Designing a nanobody against a bacterial 6-carboxy-5,6,7,8-tetrahydropterin synthase

Target sequence: MFEIKVIKYFKASHGLYNFQGEDEPIHEHHWRMEVVVTSEEVDVSGCAIDFHEVDQAIAEVIRPYEGKAFNDVEPFIEISPSAELIAKHFYNRLAPAFNKQHTALLSVTICEDDYHRATYFT

Starting nanobody, numbered sequentially like the target: EVQLQASGGGLVQPGGSLRLSCAASGITVSDADMSWYRQAPGKQREVVATIFTSGLTIYQDSVEGRFTISRDMAKNTVYLQMNSLKPEDTAVYFCNALDEDGNGRYYWGQGTQVTVSS

Predicted complex (target, then binder):
Amino acid sequence: MFEIKVIKYFKASHGLYNFQGEDEPIHEHHWRMEVVVTSEEVDVSGCAIDFHEVDQAIAEVIRPYEGKAFNDVEPFIEISPSAELIAKHFYNRLAPAFNKQHTALLSVTICEDDYHRATYFT
Amino acid sequence: EVQLQASGGGLVQPGGSLRLSCAASGITVSDADMSWYRQAPGKQREVVATIFTSGLTIYQDSVEGRFTISRDMAKNTVYLQMNSLKPEDTAVYFCNALDEDGNGRYYWGQGTQVTVSS
């Protein structure tokens, strides 16, 4: 069993809904996203996964939010864009790209900064 | 106003094929991430296939190799070609758009029932 981690950075802003009774002011983070995929095997070249395909899928799911507020784009118009719920959303959008015969999406981690992160897995 | 009209559902035997259509108005299908979702009785709605604005496609594992998402720019329509259908594919299917150029909202078509039974 192999574990592959891919890391992507992007800028986006957010504010939590109903945080201590009020909506939080919108503020920006340099987000770090960590995507972990497992693989049971490698191909004839010794590669467990095609990093180019992985990078493309990750870029596509991030693109609606990059340079914007999560709050202005679904599902976070209605759902509070916490690191936890952002991680869950990205997990659910990426699972179809990685849940294959011999590979699986293990987890998605969303880091607001060096000290605060949330991981979603099933 | 944005409208998505899904059609093409029906009753089919196992191993059969159907093509779902999602005709869009008020939005250009190449300017949005277009997805097909399905919902089986008692289950949560799940994404089956997505075609991104770039043309990249992603499929749920259970349908990859059997289903193909595509779009026709001239007709402003998204398709889901479903081959080798299984009873497990029985669900209501929904077309979805995420409008990247607009207000960041989802748009949903009405569901179309697909039933795979002998």

All structures and binding effects here are computed predictions, and none has been measured.

1. The predicted binding outcome for F52Q/R105Y, compared with the starting sequence, is a large loss. In the parent sequence, F52 in CDR2 lies against target E60 and V61, and R105 in CDR3 rests on target I77. The variant cannot be placed reliably on the target. Replacing a ring with a polar amide may spoil the fit at V61, but either edit could be responsible.

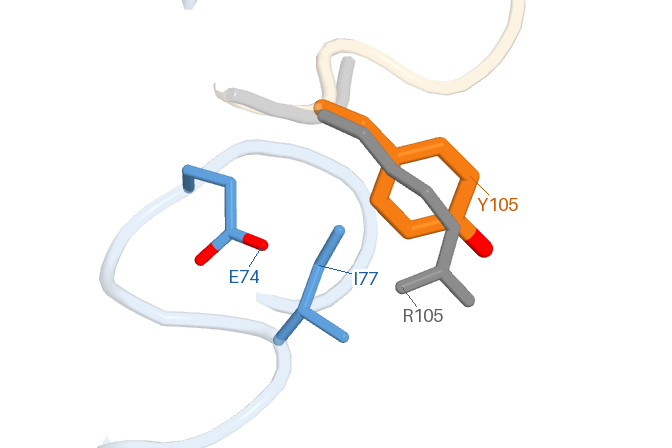
R105Y near target E74 and I77, with the variant laid onto the earlier design's pose, the old side chain gray, the new one orange and target residues blue. Here and below, any dashes link polar atoms that lie close in one sampled model; only those that persist from model to model count as bonds in the text.

2. The F52I/Y106L variant is predicted to bind far worse than the parent sequence. Both edits exchange a ring for a branched aliphatic group, one against target E60 and V61, the other in CDR3 against target E74. No dependable binding pose emerges, so keeping these two positions hydrophobic appears insufficient.

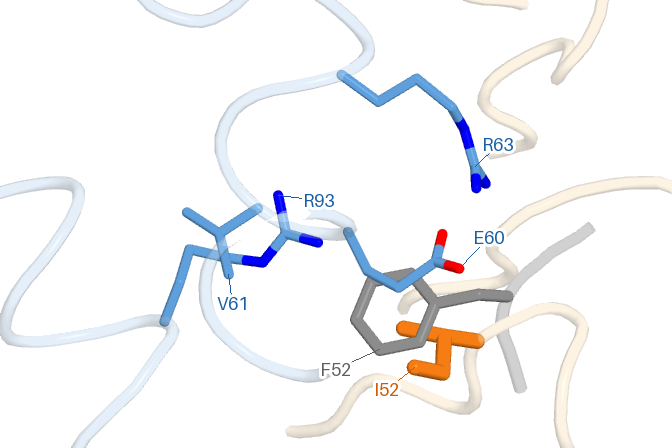
F52I with target E60, V61, R63 and R93.

3. Summary for D33Q/S54N: a neutral change in predicted binding. D33 in CDR1 forms a salt bridge with target R63 but sits near the like charge of target E60. Q33 gives up both and hydrogen-bonds to target R93. In CDR2, N54 keeps the serine's hydrogen bond to target E60, while framework E64 stops packing against target K100. The gains and losses may cancel, and the parent sequence stays.

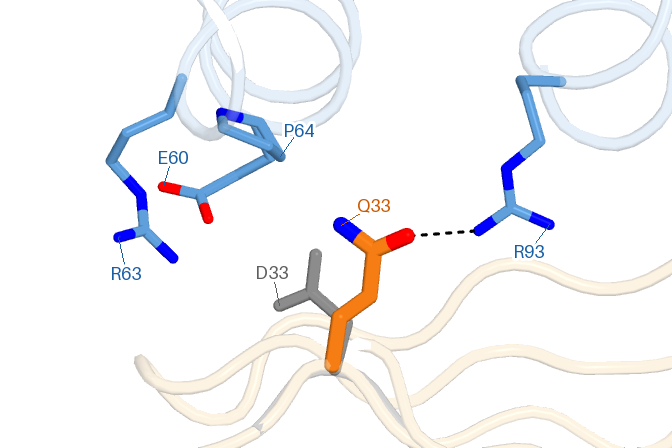
D33Q with target E60, R63, P64 and R93.

4. For Y106E, the predicted outcome against the parent sequence is a large loss. The tyrosine lies against target E74, and the edit replaces its ring with a negative charge. The model no longer settles on a pose, which suggests that this parent depends on the tyrosine to stay in place.

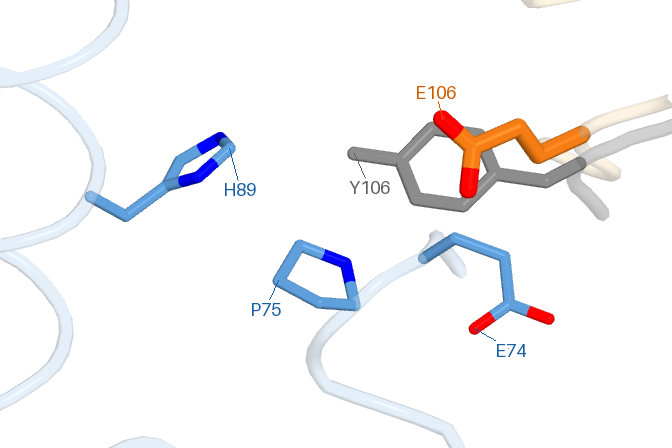
Y106E with target E74, P75 and H89.

5. The L98V variant is predicted to bind far worse than the parent sequence. L98 in CDR3 presses against target P64, whose ring offers a nonpolar surface. Valine is shorter and branches closer to the backbone, so it may not reach that surface, although the variant's pose is too uncertain to tell.

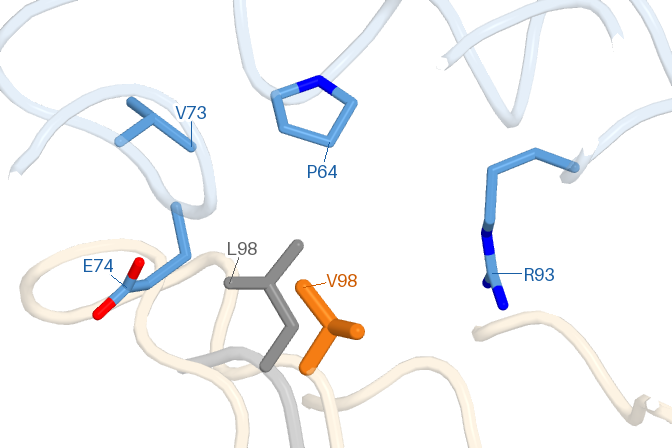
L98V with target P64, V73, E74 and R93.

6. Summary for Y106F: a predicted setback. The edit keeps the ring that meets target E74 and removes only its hydroxyl, yet the pose becomes uncertain. A polar tip may matter here, but the parent's contacts show no hydrogen bond that would explain it.

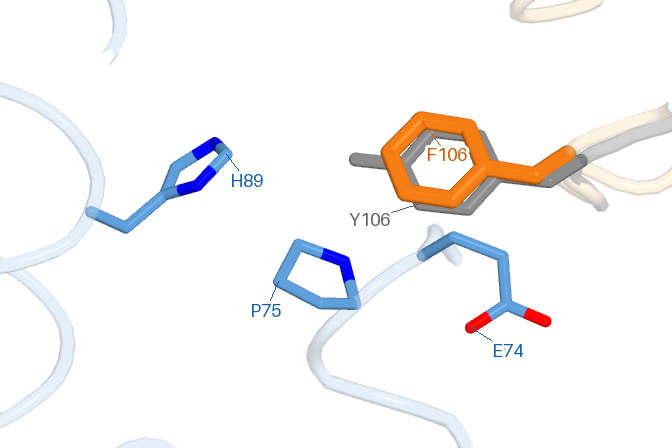
Y106F with target E74, P75 and H89.

7. The predicted outcome for L56F/E100V is a large gain over the parent sequence. In CDR2, L56 touches only target Q56, whereas F56 spreads across Q56, A57 and E60 on the target's helix. In CDR3, V100 gives up the glutamate's salt bridge to target R63 but retains the packing on target P64 and the backbone hydrogen bond to target K68. Broader ring contact and a nonpolar neighbor for the proline could both help. The two edits are carried forward together.

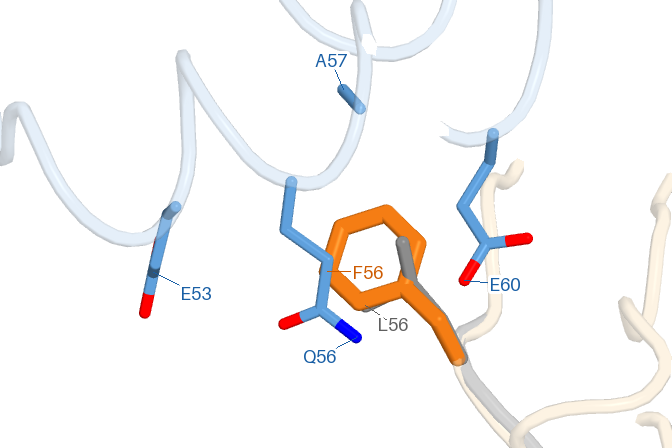
L56F with target E53, Q56, A57 and E60.

8. The T53E/I58K variant is predicted to bind far worse than the new parent sequence. Both positions lie in CDR2, with T53 against target R63 and I58 against target P96 and A97. Glutamate might seem a natural partner for arginine, but no reliable pose is found. Both edits put a charge into a packing contact, and lysine looks especially ill suited to proline and alanine.

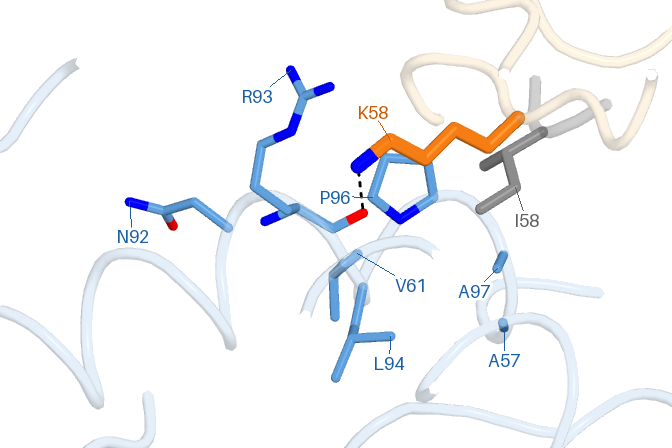
I58K with target A57, V61, N92, R93, L94, P96 and A97.

9. Summary for F56S/G104M: a major predicted setback. Serine removes the ring that covers target Q56, A57 and E60. Methionine adds bulk in CDR3, where the backbone of G104 hydrogen-bonds to that of target E74. Either change could explain why the variant has no well-defined pose.

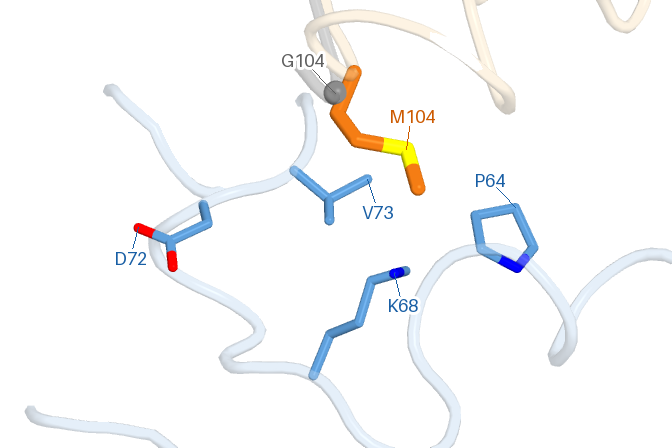
G104M with target P64, K68, D72 and V73.

10. The predicted outcome for Y106E, now made on the parent sequence carrying F56 and V100, is a gain. E106 packs against target E74 as the tyrosine does. Elsewhere, framework V47 comes to rest on target P96, and binder R105 gains a salt bridge to target E78. The same edit loses heavily in step 4, so its effect depends on the background. Perhaps the edits of step 7 hold the binder well enough to let it settle into these extra contacts. E106 is carried forward.

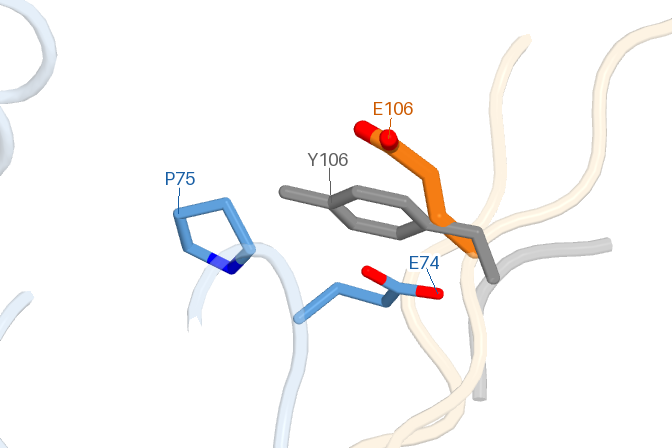
Y106E with target E74 and P75.

11. The F56R/I58M variant is predicted to bind far worse than the parent sequence. R56 forms a salt bridge with target E53 and a hydrogen bond to its backbone, and still touches target Q56 and E60, but loses target A57. M58 keeps target A97 and loses target P96. The new polar bonds seem a poor exchange for nonpolar packing, though the cost cannot be divided between the edits.

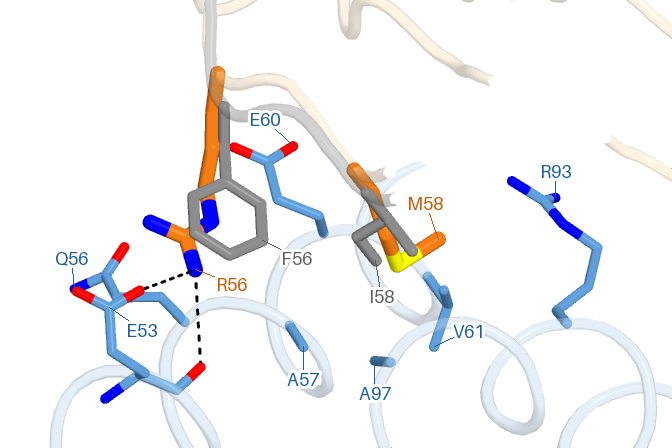
F56R/I58M with target E53, Q56, A57, E60, V61, R93 and A97.

12. Summary for T53I/D101L: a predicted improvement. T53 both hydrogen-bonds to and packs against target R63, while I53 keeps only the packing, plausibly along the arginine's hydrocarbon stem. In CDR3, D101 merely grazes that arginine, and L101 has no lasting target contact. Binder I58 loses target P96, and binder R105 loses its salt bridges to target E74 and E78, so the contacts do not readily explain the gain. Both edits enter the parent sequence.

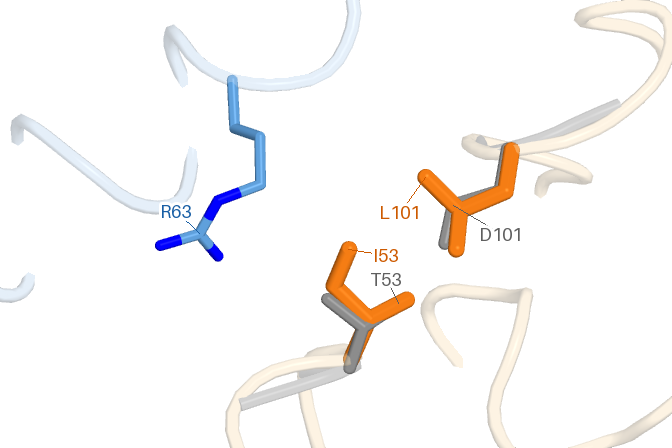
T53I/D101L with target R63.

13. For S35V, the predicted outcome against the parent sequence is a wash. S35 in CDR1 only brushes target R93, and valine makes no persistent contact. Binder I58 regains target P96 and binder L98 adds target V73, without a clear benefit. The position seems peripheral, and the edit is not kept.

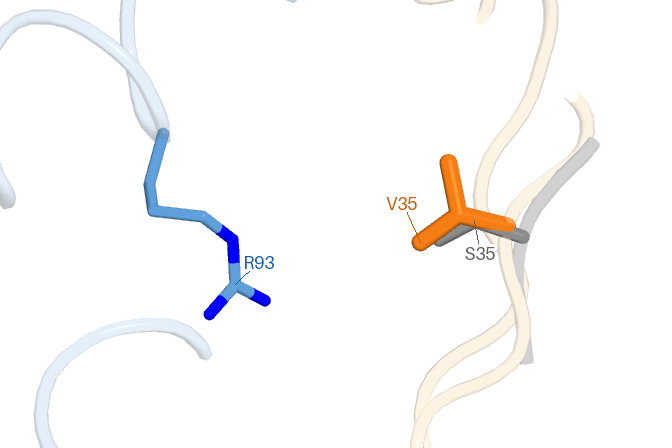
S35V with target R93.

14. The S54L/Y59P variant is predicted to bind worse than the parent sequence. L54 trades the serine's hydrogen bond to target E60 for packing on target R63. P59 in CDR2 preserves the tyrosine's backbone hydrogen bond to target K100. Binder I58 gains target A57 and P96, and binder R105 pairs with target E74, but binder D33 loses the salt bridge it now makes to target R93. The lost polar contacts may outweigh the additions.

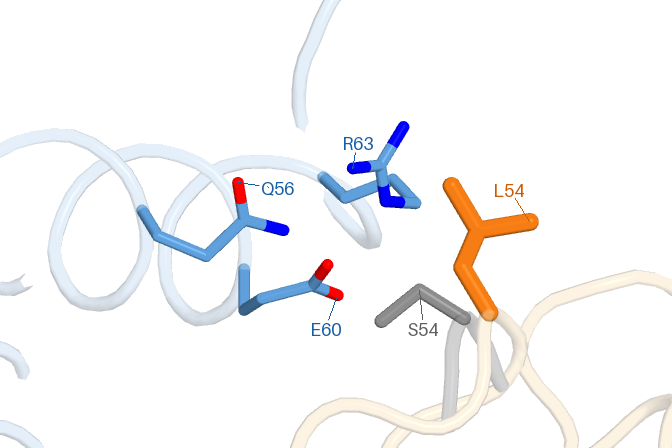
S54L with target Q56, E60 and R63.

15. Summary for S54N: a predicted setback. Asparagine still hydrogen-bonds to target E60, binder I58 regains target P96, and binder R105 bridges to target E74 and E78. These contacts do not account for the loss. Serine's smaller size may fit better, and the neutral result in step 3 could reflect the accompanying D33Q or the different parent.

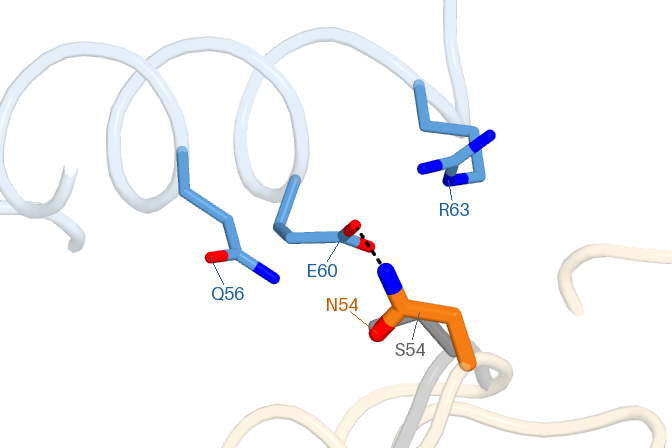
S54N with target Q56, E60 and R63.

16. The predicted outcome for Y59F/G104V is a large loss against the parent sequence, and the pose becomes unreliable. Both original residues bond through their backbones, Y59 to target K100 and G104 to target E74. Since Y59F removes only a hydroxyl, suspicion falls on valine, which may crowd the loop or restrict its shape. Step 9 agrees, but neither step changes the glycine alone.

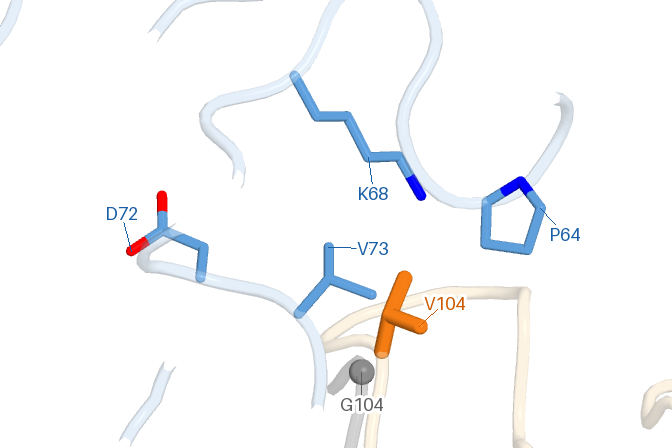
G104V with target P64, K68, D72 and V73.

17. The I53A/N103T variant is predicted to bind worse than the parent sequence. Alanine loses the isoleucine's contact with target R63, while position 103 in CDR3 only skims target D72 with either side chain. Binder R105 gains a salt bridge to target E74, but binder L98 comes away from target P64. Reduced packing over target R63 and P64 is the likeliest cause.

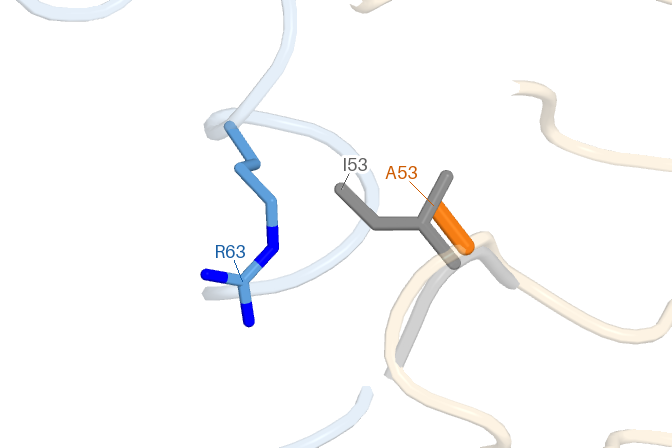
I53A with target R63.

18. Summary for D33S/F52G: a major predicted setback. Serine cannot form the salt bridge that D33 makes with target R93, and glycine removes the whole side chain lying against target E60 and V61. As in the other variants lacking F52, no trustworthy pose results.

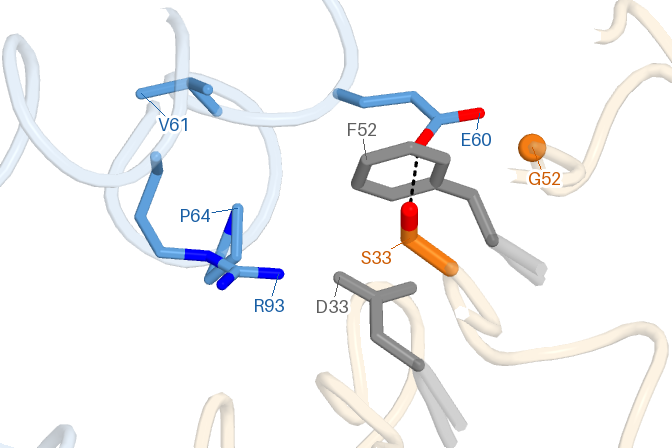
D33S/F52G with target E60, V61, P64 and R93.

The best design is the parent sequence from step 12, which carries T53I/L56F/E100V/D101L/Y106E. It is predicted to bind far better than the starting nanobody, and its interface is modelled with confidence.

Final sequence: EVQLQASGGGLVQPGGSLRLSCAASGITVSDADMSWYRQAPGKQREVVATIFISGFTIYQDSVEGRFTISRDMAKNTVYLQMNSLKPEDTAVYFCNALDVLGNGREYWGQGTQVTVSS

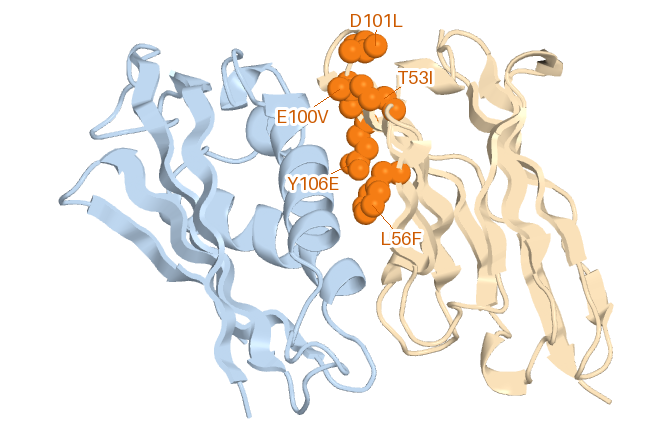
The whole final complex, with the target pale blue, the binder pale orange and side chains that differ from the start shown as orange spheres.

The predictions favor a binder that covers the target's helical surface from Q56 to P64 with large nonpolar side chains. That means aromatic rings at binder positions 52 and 56, isoleucine at 53 against target R63, and leucine at 98 and valine at 100 against target P64. Binder I58 also appears worth keeping, although its contact with target P96 comes and goes. Apart from L98, the evidence for these preferences comes from paired edits.

Around this packing, the predictions favor a small hydrogen-bonding serine at binder position 54 for target E60 and an aspartate at 33 for target R93. Target K100 is held by the backbone of binder Y59 and by framework D61 and E64. In CDR3, glycine at 104 suits the backbone bond to target E74, and R105 rests on target I77. Glutamate at 106 is favored only in the background containing F56 and V100.

The predictions argue against shrinking the packing residues, replacing them with charged groups in CDR2, or adding bulk at binder positions 54 and 104. An extra salt bridge to this target is not, by itself, a sign of better predicted binding.